# An antibody Fv against an enterobacterial chemotaxis protein

A helical phenylalanine, met by both antibody chains, marked the binding site on the target, a chemotaxis protein from Enterobacteriaceae. No binding measurements were used, and every structure and outcome described here was predicted by computation.

Target sequence: MEFGTWIKKRIAGEEVTLGVPREKQNLNGLILEEAIAFHIAWRERWLTALRENKGHEFDVTQVSSDAVCQVGKWIYNEGATLANHPEYEHFRILHAKFHQCAGKIVALHQKGHFLDAFAAVSNDLMPLSEEVGLSLGALLEASQR

Starting design: VH: QVQLQESGPGLVKPSETLSLTCTVSGFSNSKLPSHWVRQAPGKGLEWLGVIWSKGTTFYNTPFTSRLTISVDTSKNQFSLKLSSVTAADTAVYYCARSDKGGILHWGQGTLVTVSS VL: EIVLTQSPDFQSVTPKEKVTITCRASQSVYDGLHWYQQKPDQSPKLLIKHADELVSGIPSRFSGSGSGTDFTLTINSLEAEDAATYYCQQNYSSSLTFGQGTKLEIK

Here is the predicted structure of the unmutated complex.
Amino acid sequence: MEFGTWIKKRIAGEEVTLGVPREKQNLNGLILEEAIAFHIAWRERWLTALRENKGHEFDVTQVSSDAVCQVGKWIYNEGATLANHPEYEHFRILHAKFHQCAGKIVALHQKGHFLDAFAAVSNDLMPLSEEVGLSLGALLEASQR
Amino acid sequence: QVQLQESGPGLVKPSETLSLTCTVSGFSNSKLPSHWVRQAPGKGLEWLGVIWSKGTTFYNTPFTSRLTISVDTSKNQFSLKLSSVTAADTAVYYCARSDKGGILHWGQGTLVTVSS
Amino acid sequence: EIVLTQSPDFQSVTPKEKVTITCRASQSVYDGLHWYQQKPDQSPKLLIKHADELVSGIPSRFSGSGSGTDFTLTINSLEAEDAATYYCQQNYSSSLTFGQGTKLEIK
Repeated sequence: MEFGTWIKKRIAGEEVTLGVPREKQNLNGLILEEAIAFHIAWRERWLTALRENKGHEFDVTQVSSDAVCQVGKWIYNEGATLANHPEYEHFRILHAKFHQCAGKIVALHQKGHFLDAFAAVSNDLMPLSEEVGLSLGALLEASQR
Repeated sequence: QVQLQESGPGLVKPSETLSLTCTVSGFSNSKLPSHWVRQAPGKGLEWLGVIWSKGTTFYNTPFTSRLTISVDTSKNQFSLKLSSVTAADTAVYYCARSDKGGILHWGQGTLVTVSS
Repeated sequence: EIVLTQSPDFQSVTPKEKVTITCRASQSVYDGLHWYQQKPDQSPKLLIKHADELVSGIPSRFSGSGSGTDFTLTINSLEAEDAATYYCQQNYSSSLTFGQGTKLEIK
């Protein structure tokens, strides 16, 4: 299965396997399937918490930071050696936009603006989530050329 | 000026599935969340659920096992299916859209009666 | 589940009088509280959003106040056309709820 097709299905919530050996999906220690799973798990953890009215348990500054999650730590450490690829900066920017969007959503929810928060989930966060996944896949492909 | 119009059968038998469609017309922002709200005769308003154009949904807790809300953006429509209905599901059903926190745009409502 | 309790359930009022309706939330909803008017055989109409923000096109005799758990809708000089049922609604939680309604009738 192509990376792009698999990524779209996984981000949308389908339980599909990529079927690619670990060595062929390795980005300087970041494994594509694992990175996408971490991204989904992170996304769903706080979305579930917001649905349960637990938005106050999250720090907007922490959620907004692109450097504290596992993928973010990789971006600014092991992944930084890929900066000669234009796909690296593209992925970094999209990942940062995703975190900034998530932070804005948490802030809206903390103010009692539930419908606006979940409008932004549908209209902004979910499309960014897909773009993050696809850009990581593109970086992997570029690194193998 | 967005306009919303409910359509579907006005009579449904007990244990069957109530199915309604809302058609959105006029100049509208498709990114606005879409709601179903009902009102039993002589009773208050009861929120059922909400959907966004990309399919994100929330359902009122008592309905989570019976309710499905869906959207067809190509037809500018969103739908309600409520399974295993009883007489308690007899109500006027409204489709609506919220904008900046409030539920601003409402359909005219359609009465659905659940009866043998 | 956030329960909204309105008071009174029913009020018979004289034109030109000031009317107040209250809504109490079972837990804080911050300013995520909205007010609707519903006349017989009509769809609800949004009056006030976010506790105190008057919706465009709604007469200035309507006003809202409050935050947290205690909210008030005020009609400063009642008109005959204001005879209706009024609902508060919160959207702070993922399960939006309405109050039970307050019916206003004209004497």

Binder residues carry the prefix H: (heavy chain) or L: (light chain), and residues without a prefix belong to the target. Numbering is sequential along each chain and follows no antibody scheme.

In the starting design, that phenylalanine, Phe114, touched H:Phe58, L:Ser94 and L:Leu96 and shared a backbone hydrogen bond with L:Asn91. The light chain also covered Lys111 and the loop residues Gly112 and His113, while the heavy chain followed the helix through Leu115, Phe118, Ala119, Ser122 and Asn123. Arg51 and Asn53 flanked the site. Each candidate was made from the running best and compared with it.

## The light chain around Lys111 to Leu115

The first candidate, L:p.Ser93Gly, was predicted to be tolerated, and the starting design remained the running best. In CDR-L3, L:Ser93 had only grazed Phe114, so its side chain probably contributed little. The glycine variant could not be positioned reliably, which left its contacts unknown.

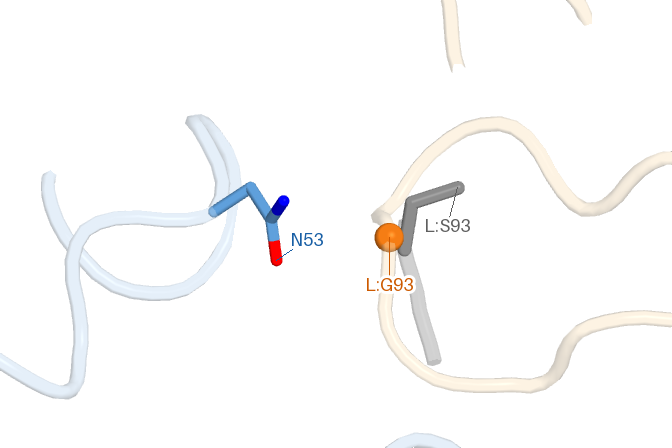
The change L:p.Ser93Gly is shown with Asn53, with the old side chain in gray, the new residue in orange and the target in blue. Here and below, any dashes link polar atoms that lie close in one sampled model; the discussion ignores those that don't recur across predictions.

The change L:p.Asn91Glu was predicted to improve binding and was carried forward. In CDR-L3, L:Asn91 had rested against Leu115 and formed a backbone hydrogen bond with Phe114. Glutamate kept both, added contact with His113 and Phe114, and made hydrogen bonds to the backbone of Phe114 and Leu115. Backbone amides at the start of a helix often lack partners and suit a carboxylate, which may have outweighed the like charge of nearby Asp116. Elsewhere, L:Asp31 gained a backbone hydrogen bond with Lys111, while packing was lost between H:Trp52 and Ser122, L:Ser94 and Arg51, and L:Leu96 and Phe114.

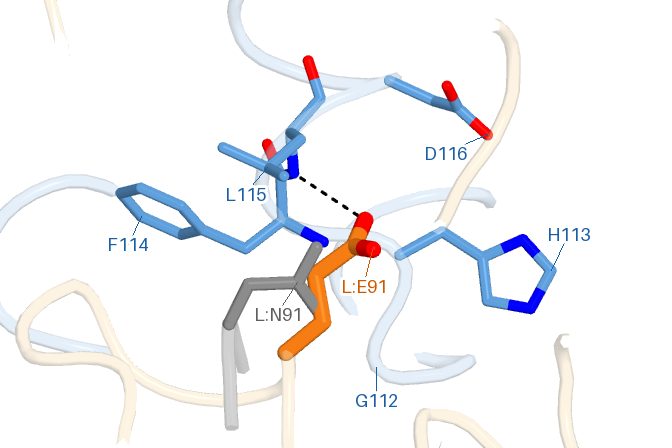
The change L:p.Asn91Glu is shown with Gly112, His113, Phe114, Leu115 and Asp116.

With L:p.Tyr30Glu, predicted affinity was higher, and this candidate became the running best. In the preceding model, the CDR-L1 tyrosine had lain against Lys111 and His56 and made a hydrogen bond to the latter. Glutamate retained only the Lys111 contact, and L:Ser94 gained a hydrogen bond to Asn53. A negative charge beside the lysine plausibly repaid the loss of the ring, although no salt bridge was seen.

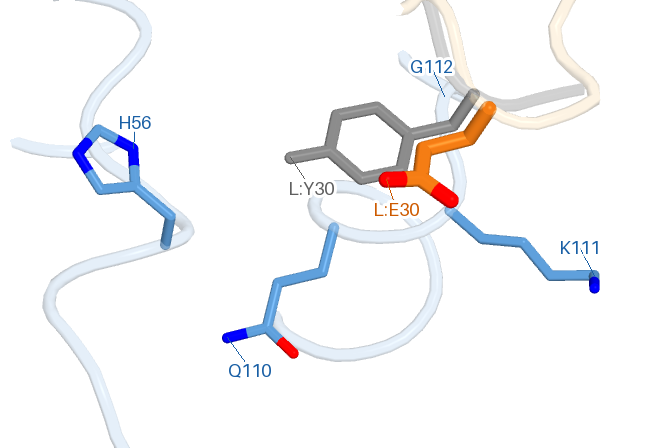
The change L:p.Tyr30Glu is shown with His56, Gln110, Lys111 and Gly112.

## CDR-L3 beside Gly112 and Asn53

For L:p.Tyr92Phe, the predicted effect was neutral, and tyrosine was retained. Either ring lay against Gly112, suggesting that the hydroxyl was dispensable. A hydrogen bond from the H:Gly101 backbone to Asp116 disappeared without evident cost.

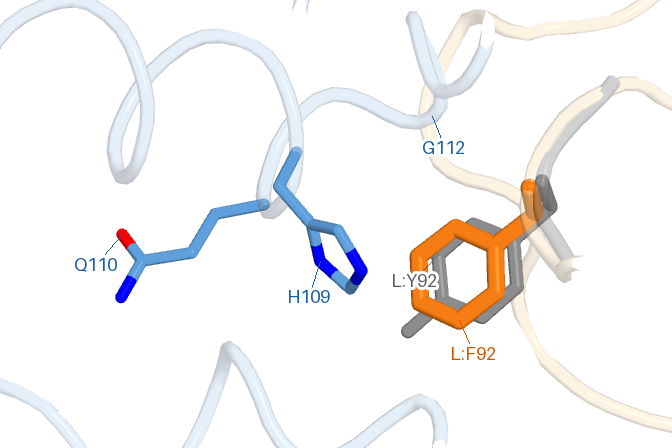
The change L:p.Tyr92Phe is shown with His109, Gln110 and Gly112.

The change L:p.Ser93Thr left predicted affinity about the same and was not kept. Serine had brushed Asn53 and Phe114, whereas threonine, with its extra methyl group, settled against Asn53. This firmer contact apparently added little.

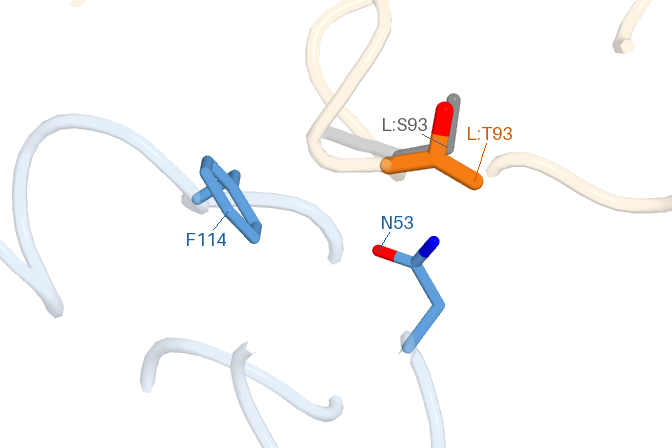
The change L:p.Ser93Thr is shown with Asn53 and Phe114.

The candidate carrying L:p.Tyr92Leu had much lower predicted affinity and was set aside. Leucine touched Gly112 just as tyrosine had, so the contacts did not explain the loss. Since phenylalanine had been tolerated, a flat aromatic ring may have fitted over the glycine backbone better than a branched aliphatic group.

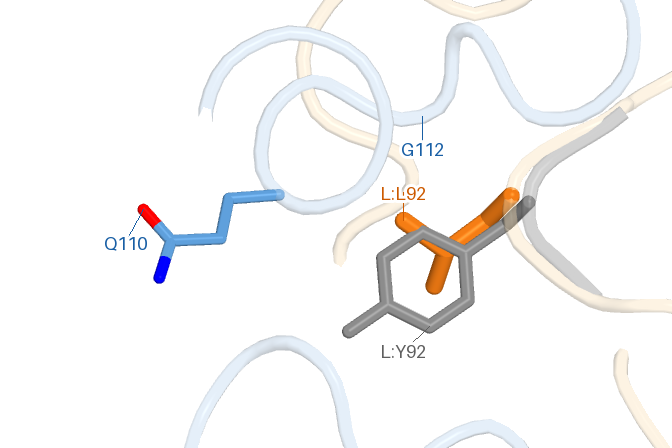
The change L:p.Tyr92Leu is shown with Gln110 and Gly112.

## The heavy chain at Leu115 and Phe118

In CDR-H3, H:p.Ser98Val was predicted to be severely damaging, and serine stayed. Serine had scarcely reached Leu115. Valine made fuller contact with it, but L:Glu91 lost its packing against Phe114 and L:Ser94 lost a hydrogen bond to Asn53. The branched side chain may have disturbed the seating of the light chain, at a cost greater than any local hydrophobic gain.

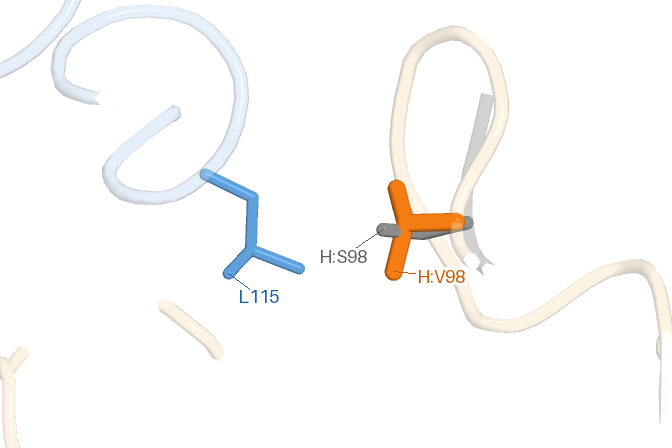
The change H:p.Ser98Val is shown with Leu115.

The predicted effect of H:p.Phe58Ile, in CDR-H2, was strongly negative, leaving the running best unchanged. Phenylalanine had spanned Arg51, Phe114 and Phe118, while isoleucine reached only the two phenylalanines. An aromatic face can interact favorably with both arginine and other rings, and its loss probably mattered more than the hydrogen bond that L:Ser94 gained to the Arg51 backbone.

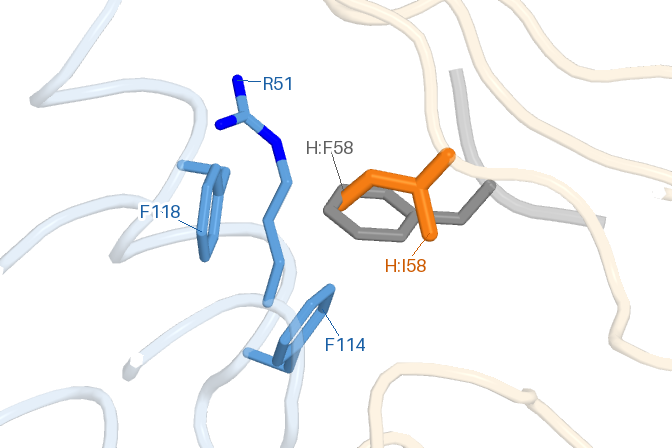
The change H:p.Phe58Ile is shown with Arg51, Phe114 and Phe118.

## CDR-L1 and CDR-H3 on either side of His113

The change L:p.Glu30Leu was predicted to impair binding greatly, so glutamate remained. Where glutamate had touched Lys111 alone, leucine met Gln110, Lys111 and Gly112. L:Ser94 exchanged its hydrogen bonds with Asn53 for one to the Arg51 backbone, and the H:Lys31 backbone gained one to Asn123. Both leucine and tyrosine touched more of the target than glutamate yet fared worse, which suggested that charge mattered more here than coverage.

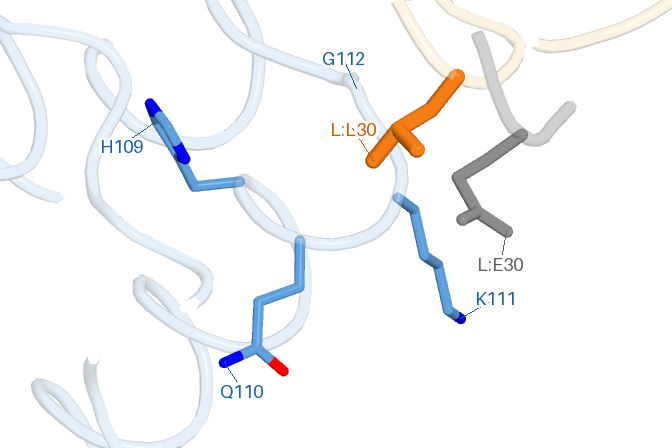
The change L:p.Glu30Leu is shown with His109, Gln110, Lys111 and Gly112.

For L:p.Gly32Tyr, predicted affinity was far lower, and the candidate was dropped. The CDR-L1 glycine had made only glancing contact with Lys111 and Gly112. No dependable model of the variant complex emerged, so crowding of this loop by the ring remained a conjecture.

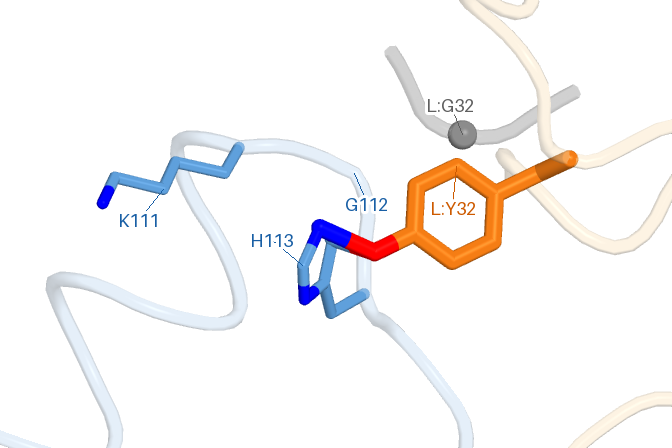
The change L:p.Gly32Tyr is shown with Lys111, Gly112 and His113.

Back in CDR-H3, H:p.Ser98Ile had a large negative predicted effect and was not adopted. Serine had lain at the edge of Leu115, and the placement of the isoleucine variant was too uncertain to interpret. Together with valine, it suggested that there was little room for a larger, branched hydrophobic residue.

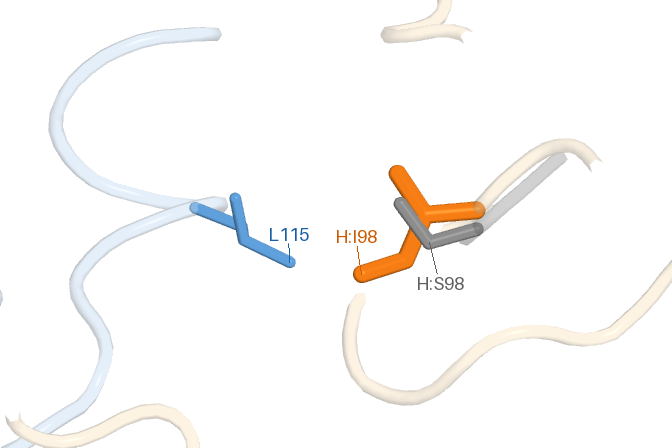
The change H:p.Ser98Ile is shown with Leu115.

The CDR-L1 change L:p.Gly32Glu was predicted to be highly damaging, and glycine was retained. What replaced its faint contacts with Lys111 and Gly112 could not be established, because the binding geometry was unreliable. The failure of both an aromatic and an acidic residue pointed to limited space, or to a backbone shape that favored glycine.

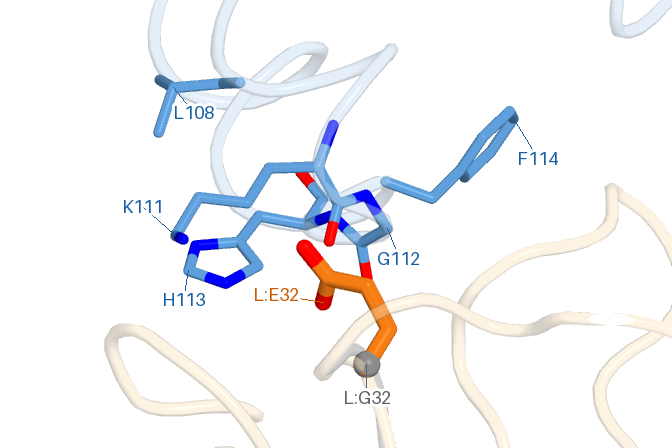
The L:p.Gly32Glu variant is laid onto the earlier design's pose, with Leu108, Lys111, Gly112, His113 and Phe114.

## The heavy chain along Leu115 to Asn123

In CDR-H2, H:p.Trp52Phe was predicted to be advantageous and joined the running best. Phenylalanine preserved the contacts that tryptophan had made with Leu115, Phe118 and Ala119. Beside it, H:Ser53 gained a hydrogen bond to Asn123 and H:Lys54 came to rest against Ser122. The smaller ring may have let the loop approach the helix while still covering its hydrophobic face.

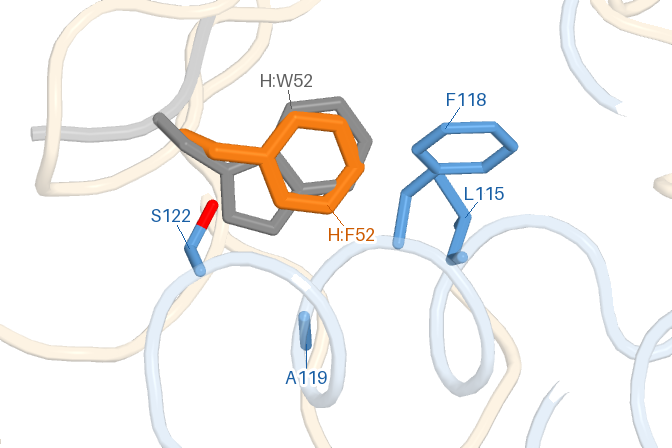
The change H:p.Trp52Phe is shown with Leu115, Phe118, Ala119 and Ser122.

With H:p.Gly101Arg, predicted affinity was lower, and the running best stood. The backbone of this CDR-H3 glycine had formed a hydrogen bond to Asp116. Arginine made no stable contact with the target, despite its complementary charge. The same bond had vanished harmlessly with L:p.Tyr92Phe, so added bulk or altered loop geometry may have contributed to the loss.

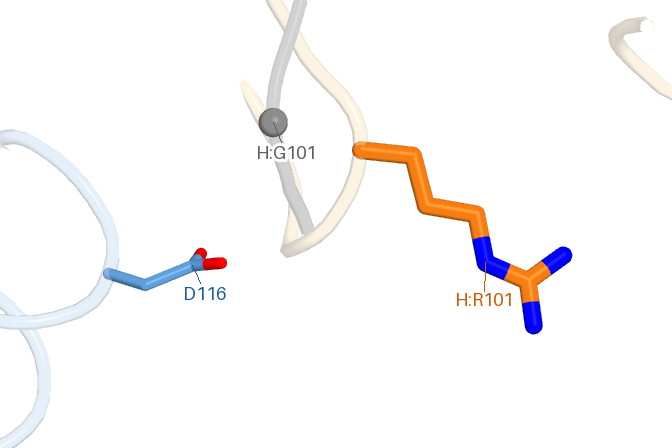
The change H:p.Gly101Arg is shown with Asp116.

## CDR-L3 at the Asn53 edge

Applied again, now alongside H:Phe52, L:p.Ser93Thr was predicted to be tolerated but was not carried forward. As before, threonine replaced the marginal contacts of serine at Asn53 and Phe114 with closer packing against Asn53, to no evident benefit.

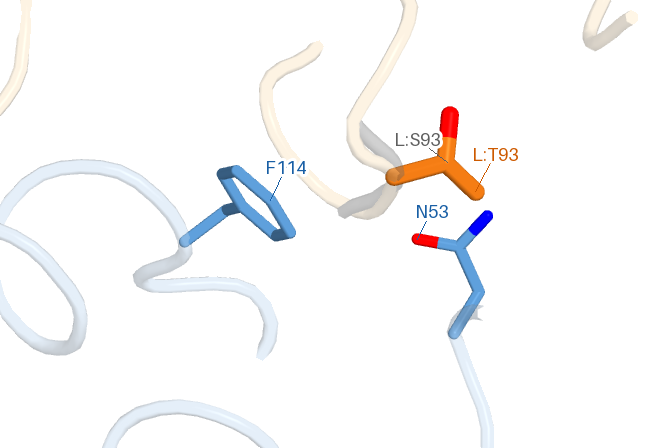
The change L:p.Ser93Thr is shown with Asn53 and Phe114.

The predicted effect of L:p.Ser93Tyr was neutral, and serine stayed. The ring leaned on Asn53, which serine had only skimmed, while L:Ser94 lost a hydrogen bond to that residue. These shifts may have cancelled, although the similar outcomes for glycine, threonine and tyrosine more simply suggested a permissive position.

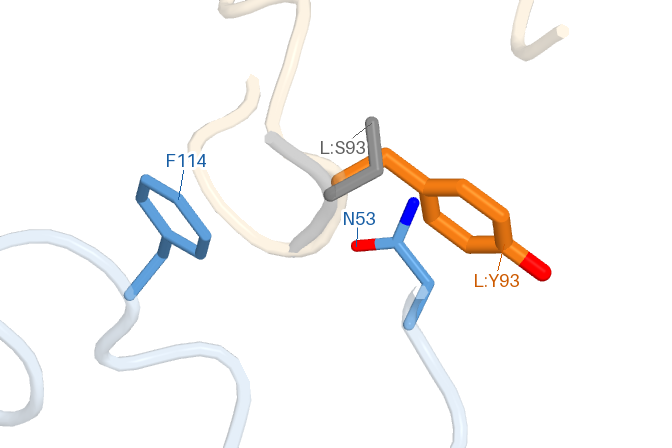
The change L:p.Ser93Tyr is shown with Asn53 and Phe114.

## The interface as a whole

The best design overall combined L:p.Asn91Glu, L:p.Tyr30Glu and H:p.Trp52Phe. Its predicted affinity was far higher than that of the starting design, and its interface was modelled with confidence.

Final design: VH: QVQLQESGPGLVKPSETLSLTCTVSGFSNSKLPSHWVRQAPGKGLEWLGVIFSKGTTFYNTPFTSRLTISVDTSKNQFSLKLSSVTAADTAVYYCARSDKGGILHWGQGTLVTVSS VL: EIVLTQSPDFQSVTPKEKVTITCRASQSVEDGLHWYQQKPDQSPKLLIKHADELVSGIPSRFSGSGSGTDFTLTINSLEAEDAATYYCQQEYSSSLTFGQGTKLEIK

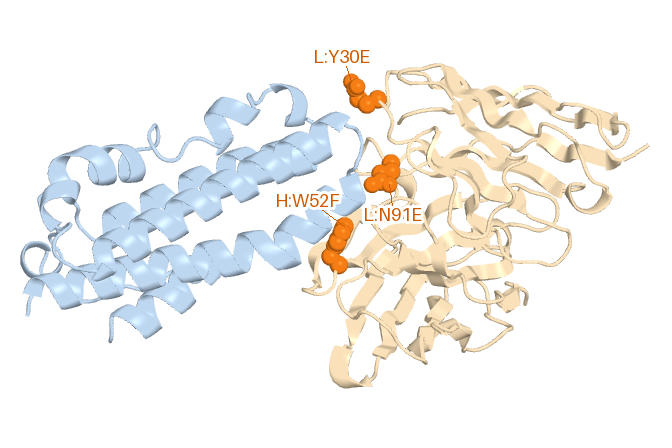
The final complex is shown with the target in pale blue, the binder in pale orange and the side chains that differ from the start as orange spheres.

On the light chain, the predictions favored two acidic side chains: L:Glu91 to engage the backbone of Phe114 and Leu115, and L:Glu30 beside Lys111. They also favored an aromatic ring at L:92 over Gly112, whereas L:93 accepted every residue tried. L:Asp31 and L:Ser94 supplied further hydrogen bonds but were never varied.

On the heavy chain, the predictions favored phenylalanine at H:52, against Leu115, Phe118 and Ala119, and at H:58, across Arg51, Phe114 and Phe118. They argued against replacing the rings at H:58 and L:92 or the charge at L:30 with branched aliphatic groups, and against enlarging L:Gly32, H:Ser98 or H:Gly101. In these models, the target preferred well-placed carboxylates and aromatic rings of suitable size, with small residues left where space appeared tight.